# Mutations in an antibody Fv against a RelE/StbE toxin

The target was a bacterial addiction module toxin of the RelE/StbE family: MDKVTKALKALNEYERKVAKLILEKIIRKDFSNLDIKKLKSREDIFRIRKGKIRIIYRIDKKGEVFILTIERRSDKTYKGL

The starting Fv, with heavy and light chains each numbered sequentially: VH: QVQLQESGPGLVAPSQSLSITCTVSGFSLVLKIINWVRQPPGKGLEWLGMIRLFDRKSYNSALKSRLSISKDNSKSQVFLKMNSLHTDDTARYYCARTGLGAMRYWGQGTTLTVSS VL: DIVLTQSPASLSASVGETVTITCRASGNVKNYLAWYQQKQGKSPQLLVYSVSNLLDGVPSRFSGSGSGTQYSLKINSLQPEDFGSYYCQHSNSKPATFGGGTKLEIK

The predicted pose of the binder on its target:
């Protein structure tokens, strides 16, 4: 089972539906209505947030999209912050 | 290296069904969009449909009732099935992977002839 | 579905000439428009994506432009290898459609 499929299974049903829609937009290069930030240390790595979901992805020089992580917002945010 | 290769029966009788396989290499089908396109002899390109992320599918509305697209990620294969063939389904059939929002990578195509 | 109307359907030109092919959409394609070249007996090849972006390796004599419902592919200083068929295509969130094609022939 690939990394993306495993990460999606760890989400609840609503979160998984939202994450899947975001992934489809990213792969199509449709960045409209997405909360996107570029990571400080890398020009080619981006973070999308939607509710409690965070997706980190990379775009290479040929325009190919690589999904790096799909996760719920930090446990630190919910436990110690 | 990204590669796509179509394979099919070559010749099929009217009213029967078509099955064409697109075998890919150099990439994983996970999170990829694969399109099917055909071209009748001497004519233009016609989009047939696509299989998107999470097995979501879209089809050419004029052909939708006869088409089925599926895939097997572990075999690196995408399948086009078409029922109730007519002689005007004679064409070269292509699979193509989306990249940069367009059909970036194309197979060589395979010819289907529908004839008695 | 969005209908793409290409013009002209065919065009004769000489090496060194500049030609323009147009693609009119029946609705706004939000700049999700691509151009493909198909040489006789070969698979289509992507030339331009997102209206004006040349794929790596495509000669700079090709250029795409347009917005809304009107789009163009311009080929400056035609070379022998540029003759063939050209197709526009949109693939926004709706089903993809191709234009009818333009056959570019040597005069």
């Amino acid at each position: 089972m690939d990394k993306v499929t495993k990460a999606l299974k760890a989400l609840n049903e609503y979160e998984r539906k939202v994450a899947k829609l975001i992934l489809e937009k990213i792969i199509r290069k449709d960045f409209s209505n997405l909360d996107i930030k570029k990571l400080k240390s890398r020009e080619d790595i981006f973070r999308i947030r939607k509710g409690k979901i965070r997706i980190i992805y990379r775009i290479d020089k040929k325009g190919e999209v690589f999904i790096l992580t799909i996760e719920r917002r930090s446990d630190k945010t919910y436990k110690g912050l | 290296q990204v590669q796509l290769q179509e394979s099919g029966p070559g010749l099929v009788a009217p009213s029967q069904s078509l099955s064409i396989t697109c075998t890919v290499s150099g990439f994983s089908l996970v999170l990829k969009i694969i399109n099917w396109v055909r071209q009748p002899p001497g004519k233009g390109l016609e989009w047939l449909g696509m299989i998107r992320l999470f097995d979501r599918k879209s089809y050419n509305s004029a052909l939708k009732s006869r088409l089925s697209i599926s895939k097997d990620n572990s075999k690196s294969q995408v399948f086009l099935k078409m029922n109730s063939l007519h002689t005007d389904d004679t064409a070269r059939y292509y699979c193509a992977r989306t990249g940069l929002g367009a059909m970036r990578y194309w197979g060589q195509g395979t010819t289907l002839t529908v004839s008695s | 579905d969005i209908v793409l109307t290409q013009s002209p359907a065919s065009l004769s030109a000489s090496v060194g000439e500049t030609v323009t092919i147009t693609c009119r959409a029946s609705g706004n394609v939000k700049n999700y428009l691509a151009w493909y070249q198909q040489k006789q007996g070969k698979s289509p090849q992507l030339l331009v994506y997102s209206v004006s972006n040349l794929l790596d390796g495509v000669p700079s004599r090709f250029s795409g432009s347009g917005s809304g419902t009107q789009y163009s592919l311009k080929i400056n200083s035609l070379q022998p290898e540029d003759f063939g068929s050209y197709y526009c295509q949109h693939s926004n969130s709706k089903p993809a459609t191709f234009g009818g094609g333009t056959k570019l022939e040597i005069k």

All structures and outcomes were computed, not measured.

## Heavy Phe54His, Leu100Asp and Gly101Tyr

Heavy Phe54 lay against target Leu8, Lys20 and Leu23, heavy Leu100 met target Gly63, and heavy Gly101 grazed target Arg28. With all three mutated, the Fv was predicted to bind worse, and the starting design remained the incumbent. The variant could not be placed reliably. Making two hydrophobic contacts polar may have hurt, as may the tyrosine's bulk.

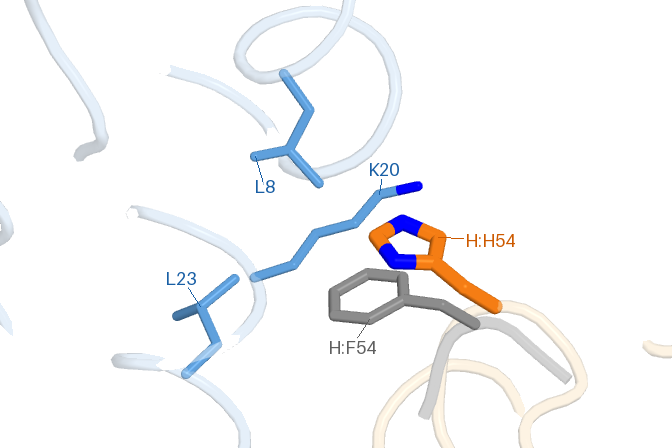
Heavy Phe54His laid onto the incumbent's pose, with the old side chain gray, the new one orange, and target Leu8, Lys20 and Leu23 blue. In every panel, a dashed line is a polar contact in that particular model; only those that persist from model to model count as bonds in the text.

## Heavy Leu31Ile and Ile33Ser

Heavy Leu31 rested on target Val4 and Ile67, while heavy Ile33 brushed target Ile27. Predicted affinity went down. No dependable complex emerged, but altered branching at one position or lost hydrophobic surface at the other could have loosened the fit of CDR-H1.

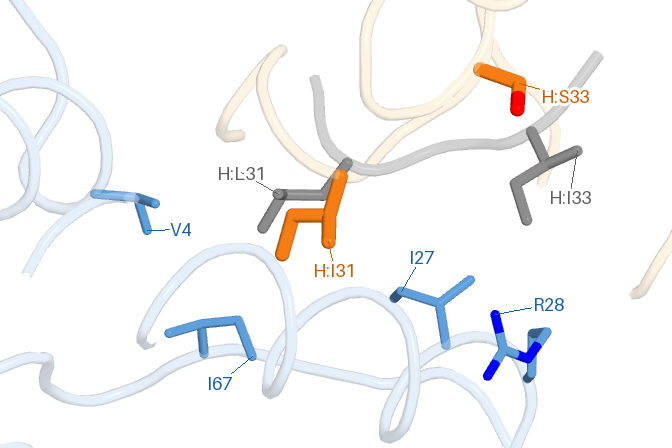
Heavy Leu31Ile and Ile33Ser with target Val4, Ile27, Arg28 and Ile67.

## Heavy Leu31Thr, Leu53Phe and Phe54Val

Heavy Leu53 sat against target Leu23, Glu24 and Ile27, on a helix that heavy Phe54 also touched, and heavy Leu31 covered target Val4 and Ile67. The modelled interaction suffered greatly. The binding geometry became uncertain, plausibly because three packing side chains changed size at once.

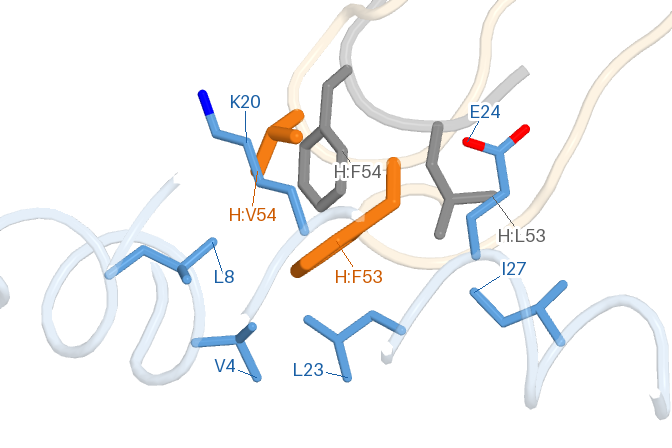
Heavy Leu53Phe and Phe54Val with target Val4, Leu8, Lys20, Leu23, Glu24 and Ile27.

## Heavy Val30Asp and Leu53Phe

Heavy Val30 contacted target Asp2, and heavy Leu53 lay along the target helix. These mutations strongly disfavored predicted binding and left no trustworthy structure. The aspartate may have repelled target Asp2, and phenylalanine may have been too large for the leucine's place.

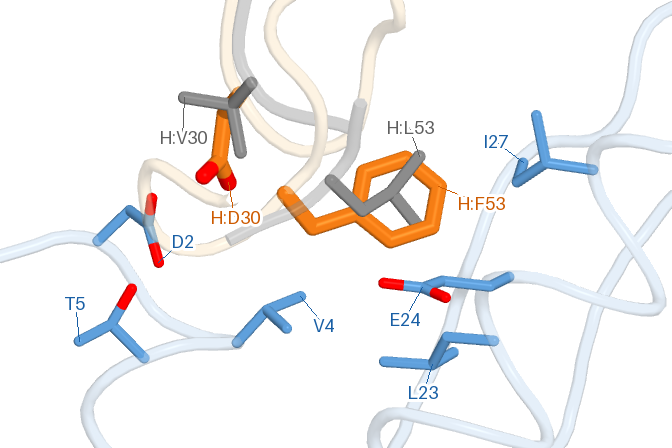
Heavy Val30Asp and Leu53Phe with target Asp2, Val4, Thr5, Leu23, Glu24 and Ile27.

## Heavy Leu31Pro

Heavy Leu31 spanned target Val4, in a helix, and target Ile67, in a strand. With proline there, the Fv was expected to bind far worse. Its position on the target was unresolved. Proline has less reach than leucine and constrains the backbone, so it probably cost packing, loop shape or both.

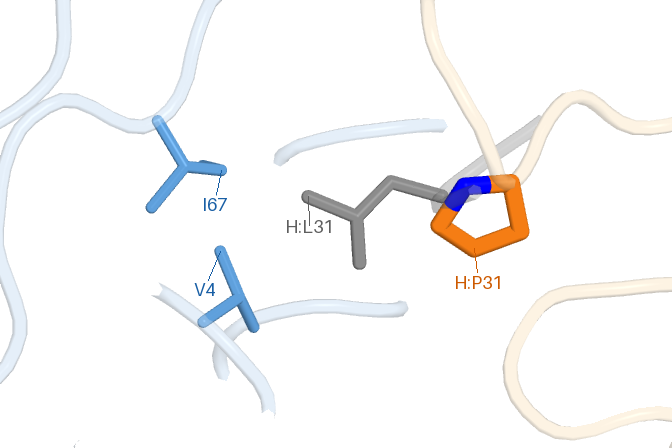
Heavy Leu31Pro with target Val4 and Ile67.

## Heavy Tyr105Arg

Heavy Tyr105, in CDR-H3, only skimmed target Glu64. Computed affinity fell. Arginine might have paired with that glutamate, but no reliable complex was obtained, and the tyrosine's faint contact did not explain the loss.

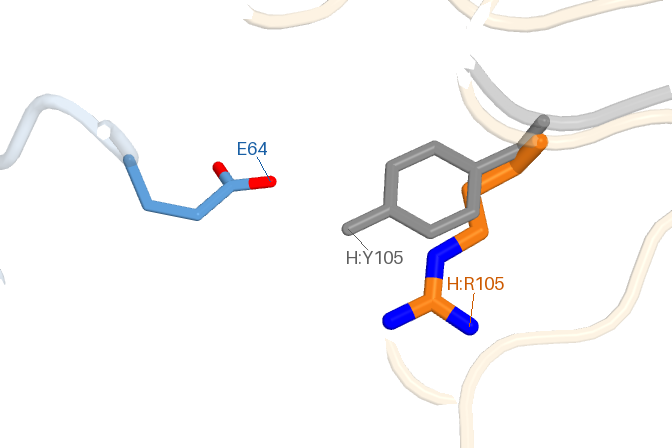
Heavy Tyr105Arg with target Glu64.

## Heavy Leu53Ile and Arg56Glu

Heavy Leu53 touched target Leu23, Glu24 and Ile27, and heavy Arg56 formed a salt bridge with that glutamate. The predicted interaction was essentially unaffected, and the incumbent stayed.

The isoleucine lost target Ile27, and heavy Glu56 put a like charge beside target Glu24. Elsewhere, heavy Leu100 reached target Lys29 and light Tyr32 hydrogen-bonded to target Asp30, which perhaps compensated.

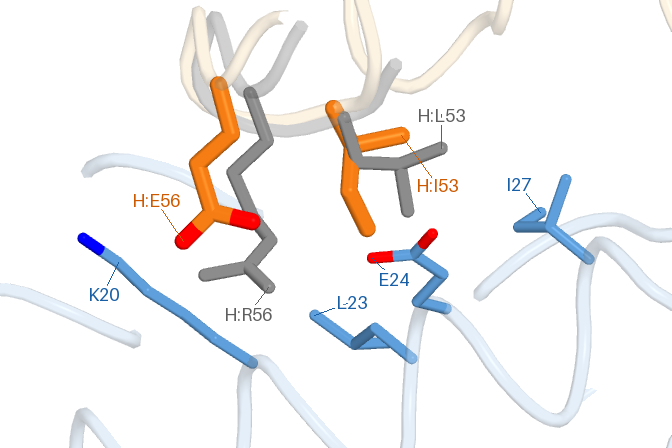
Heavy Leu53Ile and Arg56Glu with target Lys20, Leu23, Glu24 and Ile27.

## Heavy Val30Thr and Ile34Val

Heavy Val30 leaned on target Asp2, whereas heavy Ile34 had no lasting target contact. The pair had a roughly neutral influence on modelled binding and was not kept. Threonine preserved the packing and added a hydrogen bond to target Asp2, and heavy Lys32 gained a salt bridge with target Glu64. Such polar pairs may only have repaid the cost of displacing water.

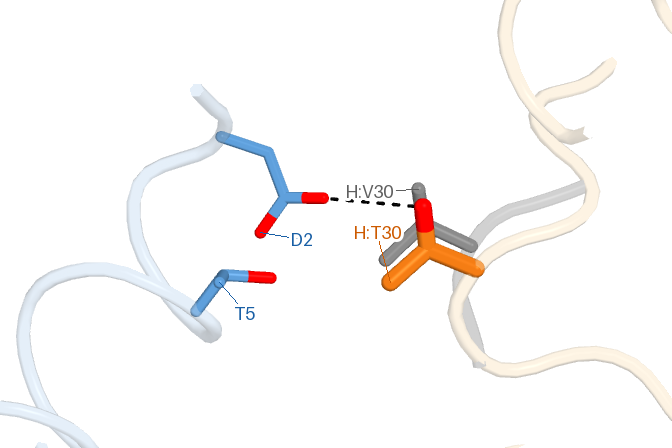
Heavy Val30Thr with target Asp2 and Thr5.

## Heavy Leu53Ile and light Tyr32Arg

Heavy Leu53 packed against the target helix, and light Tyr32 grazed target loop residues Lys29 and Asp30. With both mutations, the Fv was predicted to bind about equally well, so the starting design remained the incumbent. Isoleucine kept the leucine's partners and light Arg32 formed a salt bridge with target Asp30. Heavy Leu100 lost target Gly63, however, possibly cancelling any gain.

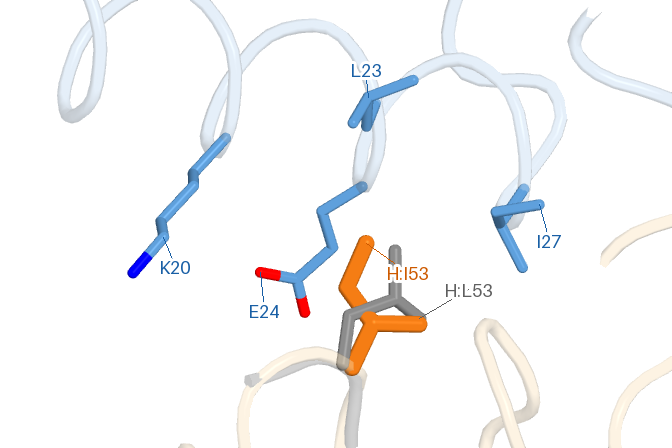
Heavy Leu53Ile with target Lys20, Leu23, Glu24 and Ile27.

## Heavy Phe54Met

The ring of heavy Phe54 sat among target Leu8, Lys20 and Leu23. Predicted affinity dropped sharply, and the variant found no convincing placement. Methionine is hydrophobic too, so this helical patch seemed to need the broad, rigid shape of phenylalanine as well as its nonpolar character.

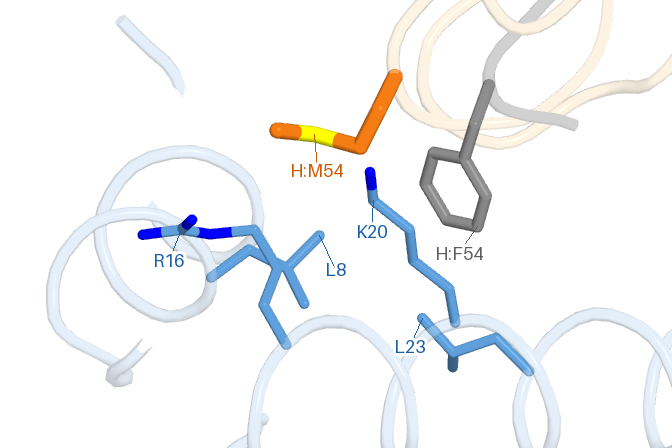
Heavy Phe54Met with target Leu8, Arg16, Lys20 and Leu23.

## Heavy Lys32Arg and light Ser93Pro

Heavy Lys32 scarcely reached target Glu64, and light Ser93 had no consistent target partner. The modelled interaction benefited, and this variant became the incumbent.

Heavy Arg32 lay against target Glu64, formed a salt bridge with it and hydrogen-bonded to the backbone of target Val65. Heavy Phe54 and Arg56 also gained packing against target Glu24. Arginine's wide guanidinium group likely suited this strand by engaging a side chain and the backbone together. Light Pro93 made no steady contact, though an indirect contribution could not be excluded.

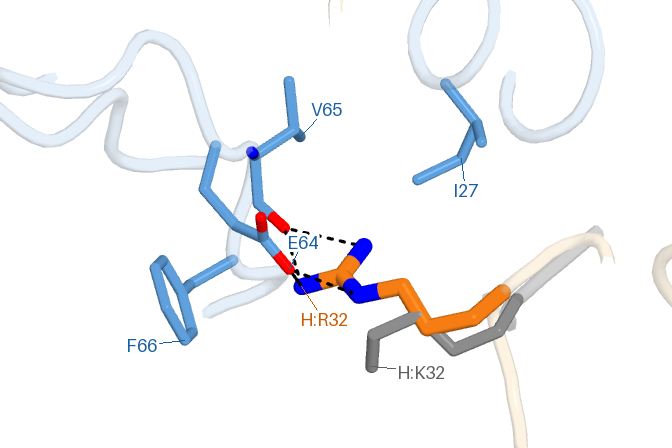
Heavy Lys32Arg with target Ile27, Glu64, Val65 and Phe66.

## Heavy Arg32Ser, Arg56Leu and Arg97Ile

Heavy Arg32 and Arg97 formed salt bridges with target Glu64, as heavy Arg56 did with target Glu24. Replacing them disfavored predicted binding. None of the new side chains held a target contact, and the Fv shifted: heavy Phe54 left target Glu24, heavy Ile33 met target Arg28, and light Tyr32 engaged target Asp30. Those gains apparently could not replace the charge pairs.

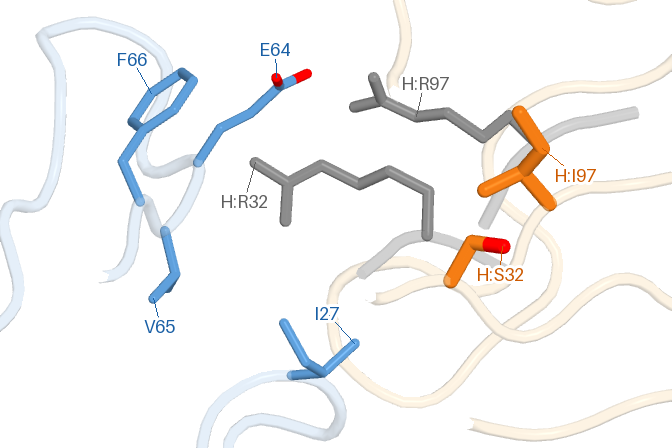
Heavy Arg32Ser and Arg97Ile with target Ile27, Glu64, Val65 and Phe66.

## Heavy Arg32Lys, Leu53Asp and Leu100Phe

Heavy Arg32 held target Glu64 and Val65, heavy Leu53 lay on the target helix, and heavy Leu100 met target Gly63. With these mutations, the Fv was expected to bind far worse. No clear binding mode emerged. An aspartate facing target Leu23, Glu24 and Ile27 was a plausible cause, being ill suited to both nonpolar and acidic neighbors, but it was not tested alone.

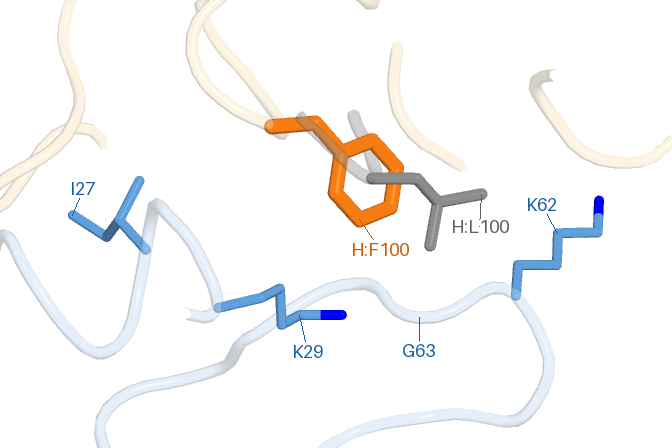
Heavy Leu100Phe with target Ile27, Lys29, Lys62 and Gly63.

## Heavy Arg32Phe, Leu100Phe and Arg104Asn

Heavy Arg104 rested on target Lys62 and hydrogen-bonded to its backbone, while heavy Leu100 and Arg32 covered target Gly63 through Val65. Computed affinity fell steeply, and the incumbent stood. The complex could not be modelled with confidence. Losing two long hydrogen-bond donors and adding two rings probably spoiled the fit along this stretch.

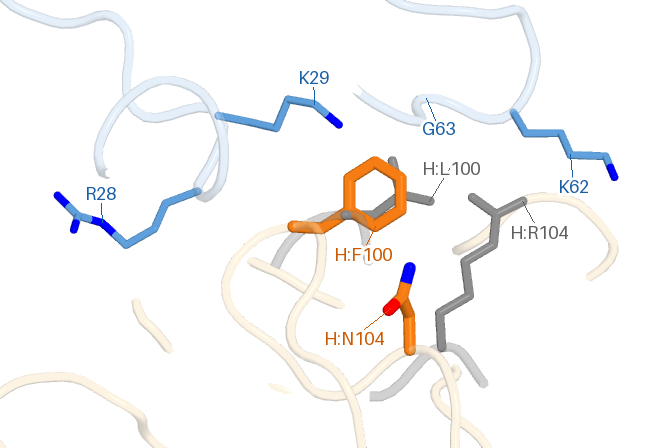
Heavy Leu100Phe and Arg104Asn with target Arg28, Lys29, Lys62 and Gly63.

## Light Tyr32Phe

Light Tyr32, in CDR-L1, made only glancing contact with target Asp30. The predicted interaction benefited, and the mutation was carried forward. Phenylalanine packed against that aspartate, suggesting that removing the hydroxyl let the ring settle closer to the target loop.

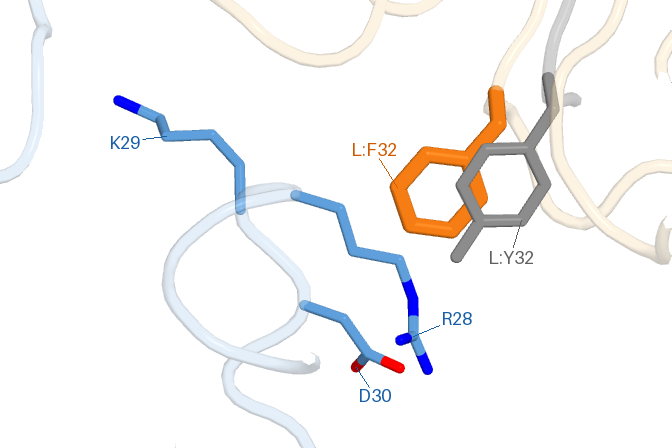
Light Tyr32Phe with target Arg28, Lys29 and Asp30.

## Heavy Val30Thr and Met103Ile, and light Lys94Tyr

Heavy Val30 touched target Asp2, while heavy Met103 and light Lys94 had no stable target contacts. Together the mutations favored modelled binding, and all three joined the incumbent. Heavy Thr30 only brushed target Asp2, light Tyr94 grazed target Arg28, and heavy Ile103 found no steady partner. These contacts did not explain the gain, although removing a positive charge near target Arg28 might have helped.

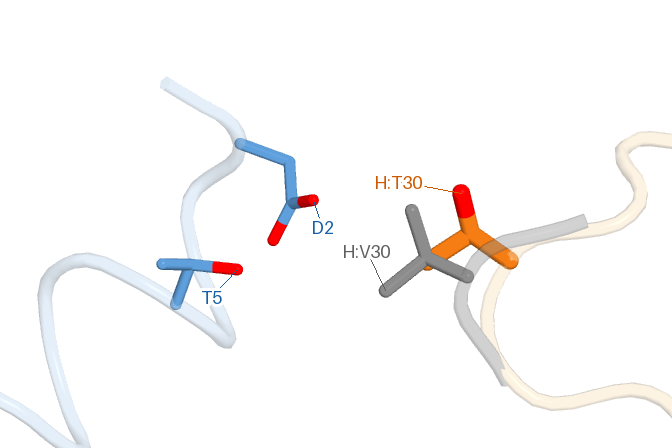
Heavy Val30Thr with target Asp2 and Thr5.

## Light Asn92Gly and Pro95Ser

In CDR-L3, light Asn92 skimmed target Arg28 and light Pro95 had no regular target contact. Predicted affinity went up, and both mutations were kept. Neither new residue added contacts itself, but heavy Ile33 and light Pro93 now packed against target Arg28, and light Phe32 reached target Lys29. A more pliable loop may have let these neighbors settle in.

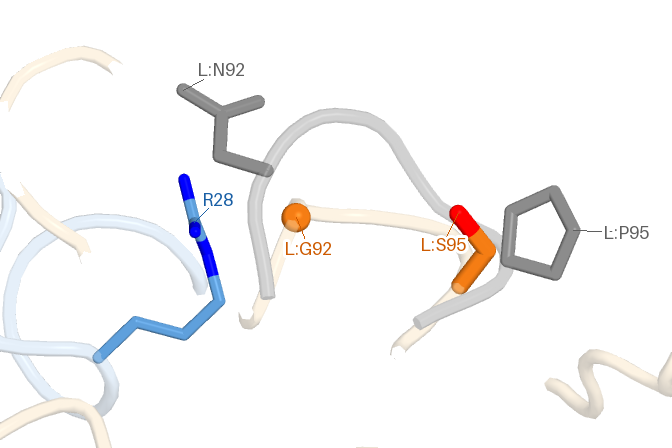
Light Asn92Gly and Pro95Ser with target Arg28.

## The resulting design

The last variant was the best overall: VH: QVQLQESGPGLVAPSQSLSITCTVSGFSLTLRIINWVRQPPGKGLEWLGMIRLFDRKSYNSALKSRLSISKDNSKSQVFLKMNSLHTDDTARYYCARTGLGAIRYWGQGTTLTVSS VL: DIVLTQSPASLSASVGETVTITCRASGNVKNFLAWYQQKQGKSPQLLVYSVSNLLDGVPSRFSGSGSGTQYSLKINSLQPEDFGSYYCQHSGPYSATFGGGTKLEIK

It carried heavy Val30Thr, Lys32Arg and Met103Ile, with light Tyr32Phe, Asn92Gly, Ser93Pro, Lys94Tyr and Pro95Ser. It was predicted to bind far better than the starting design, through a confidently modelled interface.

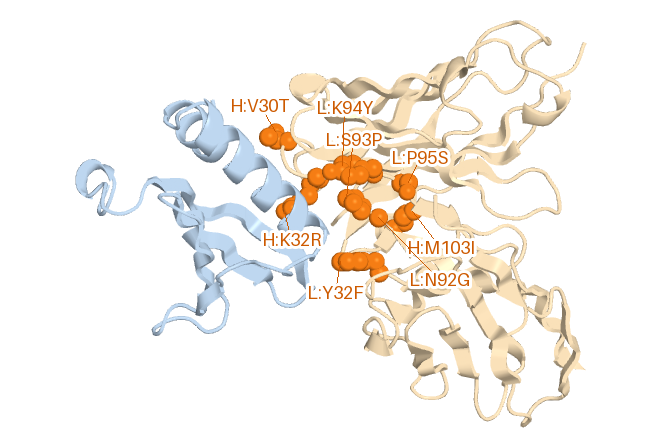
The whole final complex, with the target pale blue, the binder pale orange and side chains that differ from the start as orange spheres.

## What this target wanted from a binder

The predictions favored a hydrophobic center: heavy Leu31 on target Val4 and Ile67, leucine or perhaps isoleucine at heavy 53 on the target helix, and heavy Phe54 among target Leu8, Lys20 and Leu23. Heavy Leu100 added packing at target Gly63.

Around that center they favored arginines. In the final model, heavy Arg52 and Arg56 paired with target Glu24, and heavy Arg97 with target Glu64, although one variant tolerated charge reversal at heavy 56. Heavy Arg32 and Arg104 hydrogen-bonded to the target backbone at Val65 and Lys62, respectively. From target Ile27 to Asp30, the preference was for nonpolar packing by heavy Ile33, light Pro93 and light Phe32.

The predictions argued most directly against proline at heavy 31, methionine at heavy 54 and arginine at heavy 105. With less certainty, since the mutations came in groups, they also disfavored phenylalanine or aspartate at heavy 53 or 100, and removing several interface arginines at once.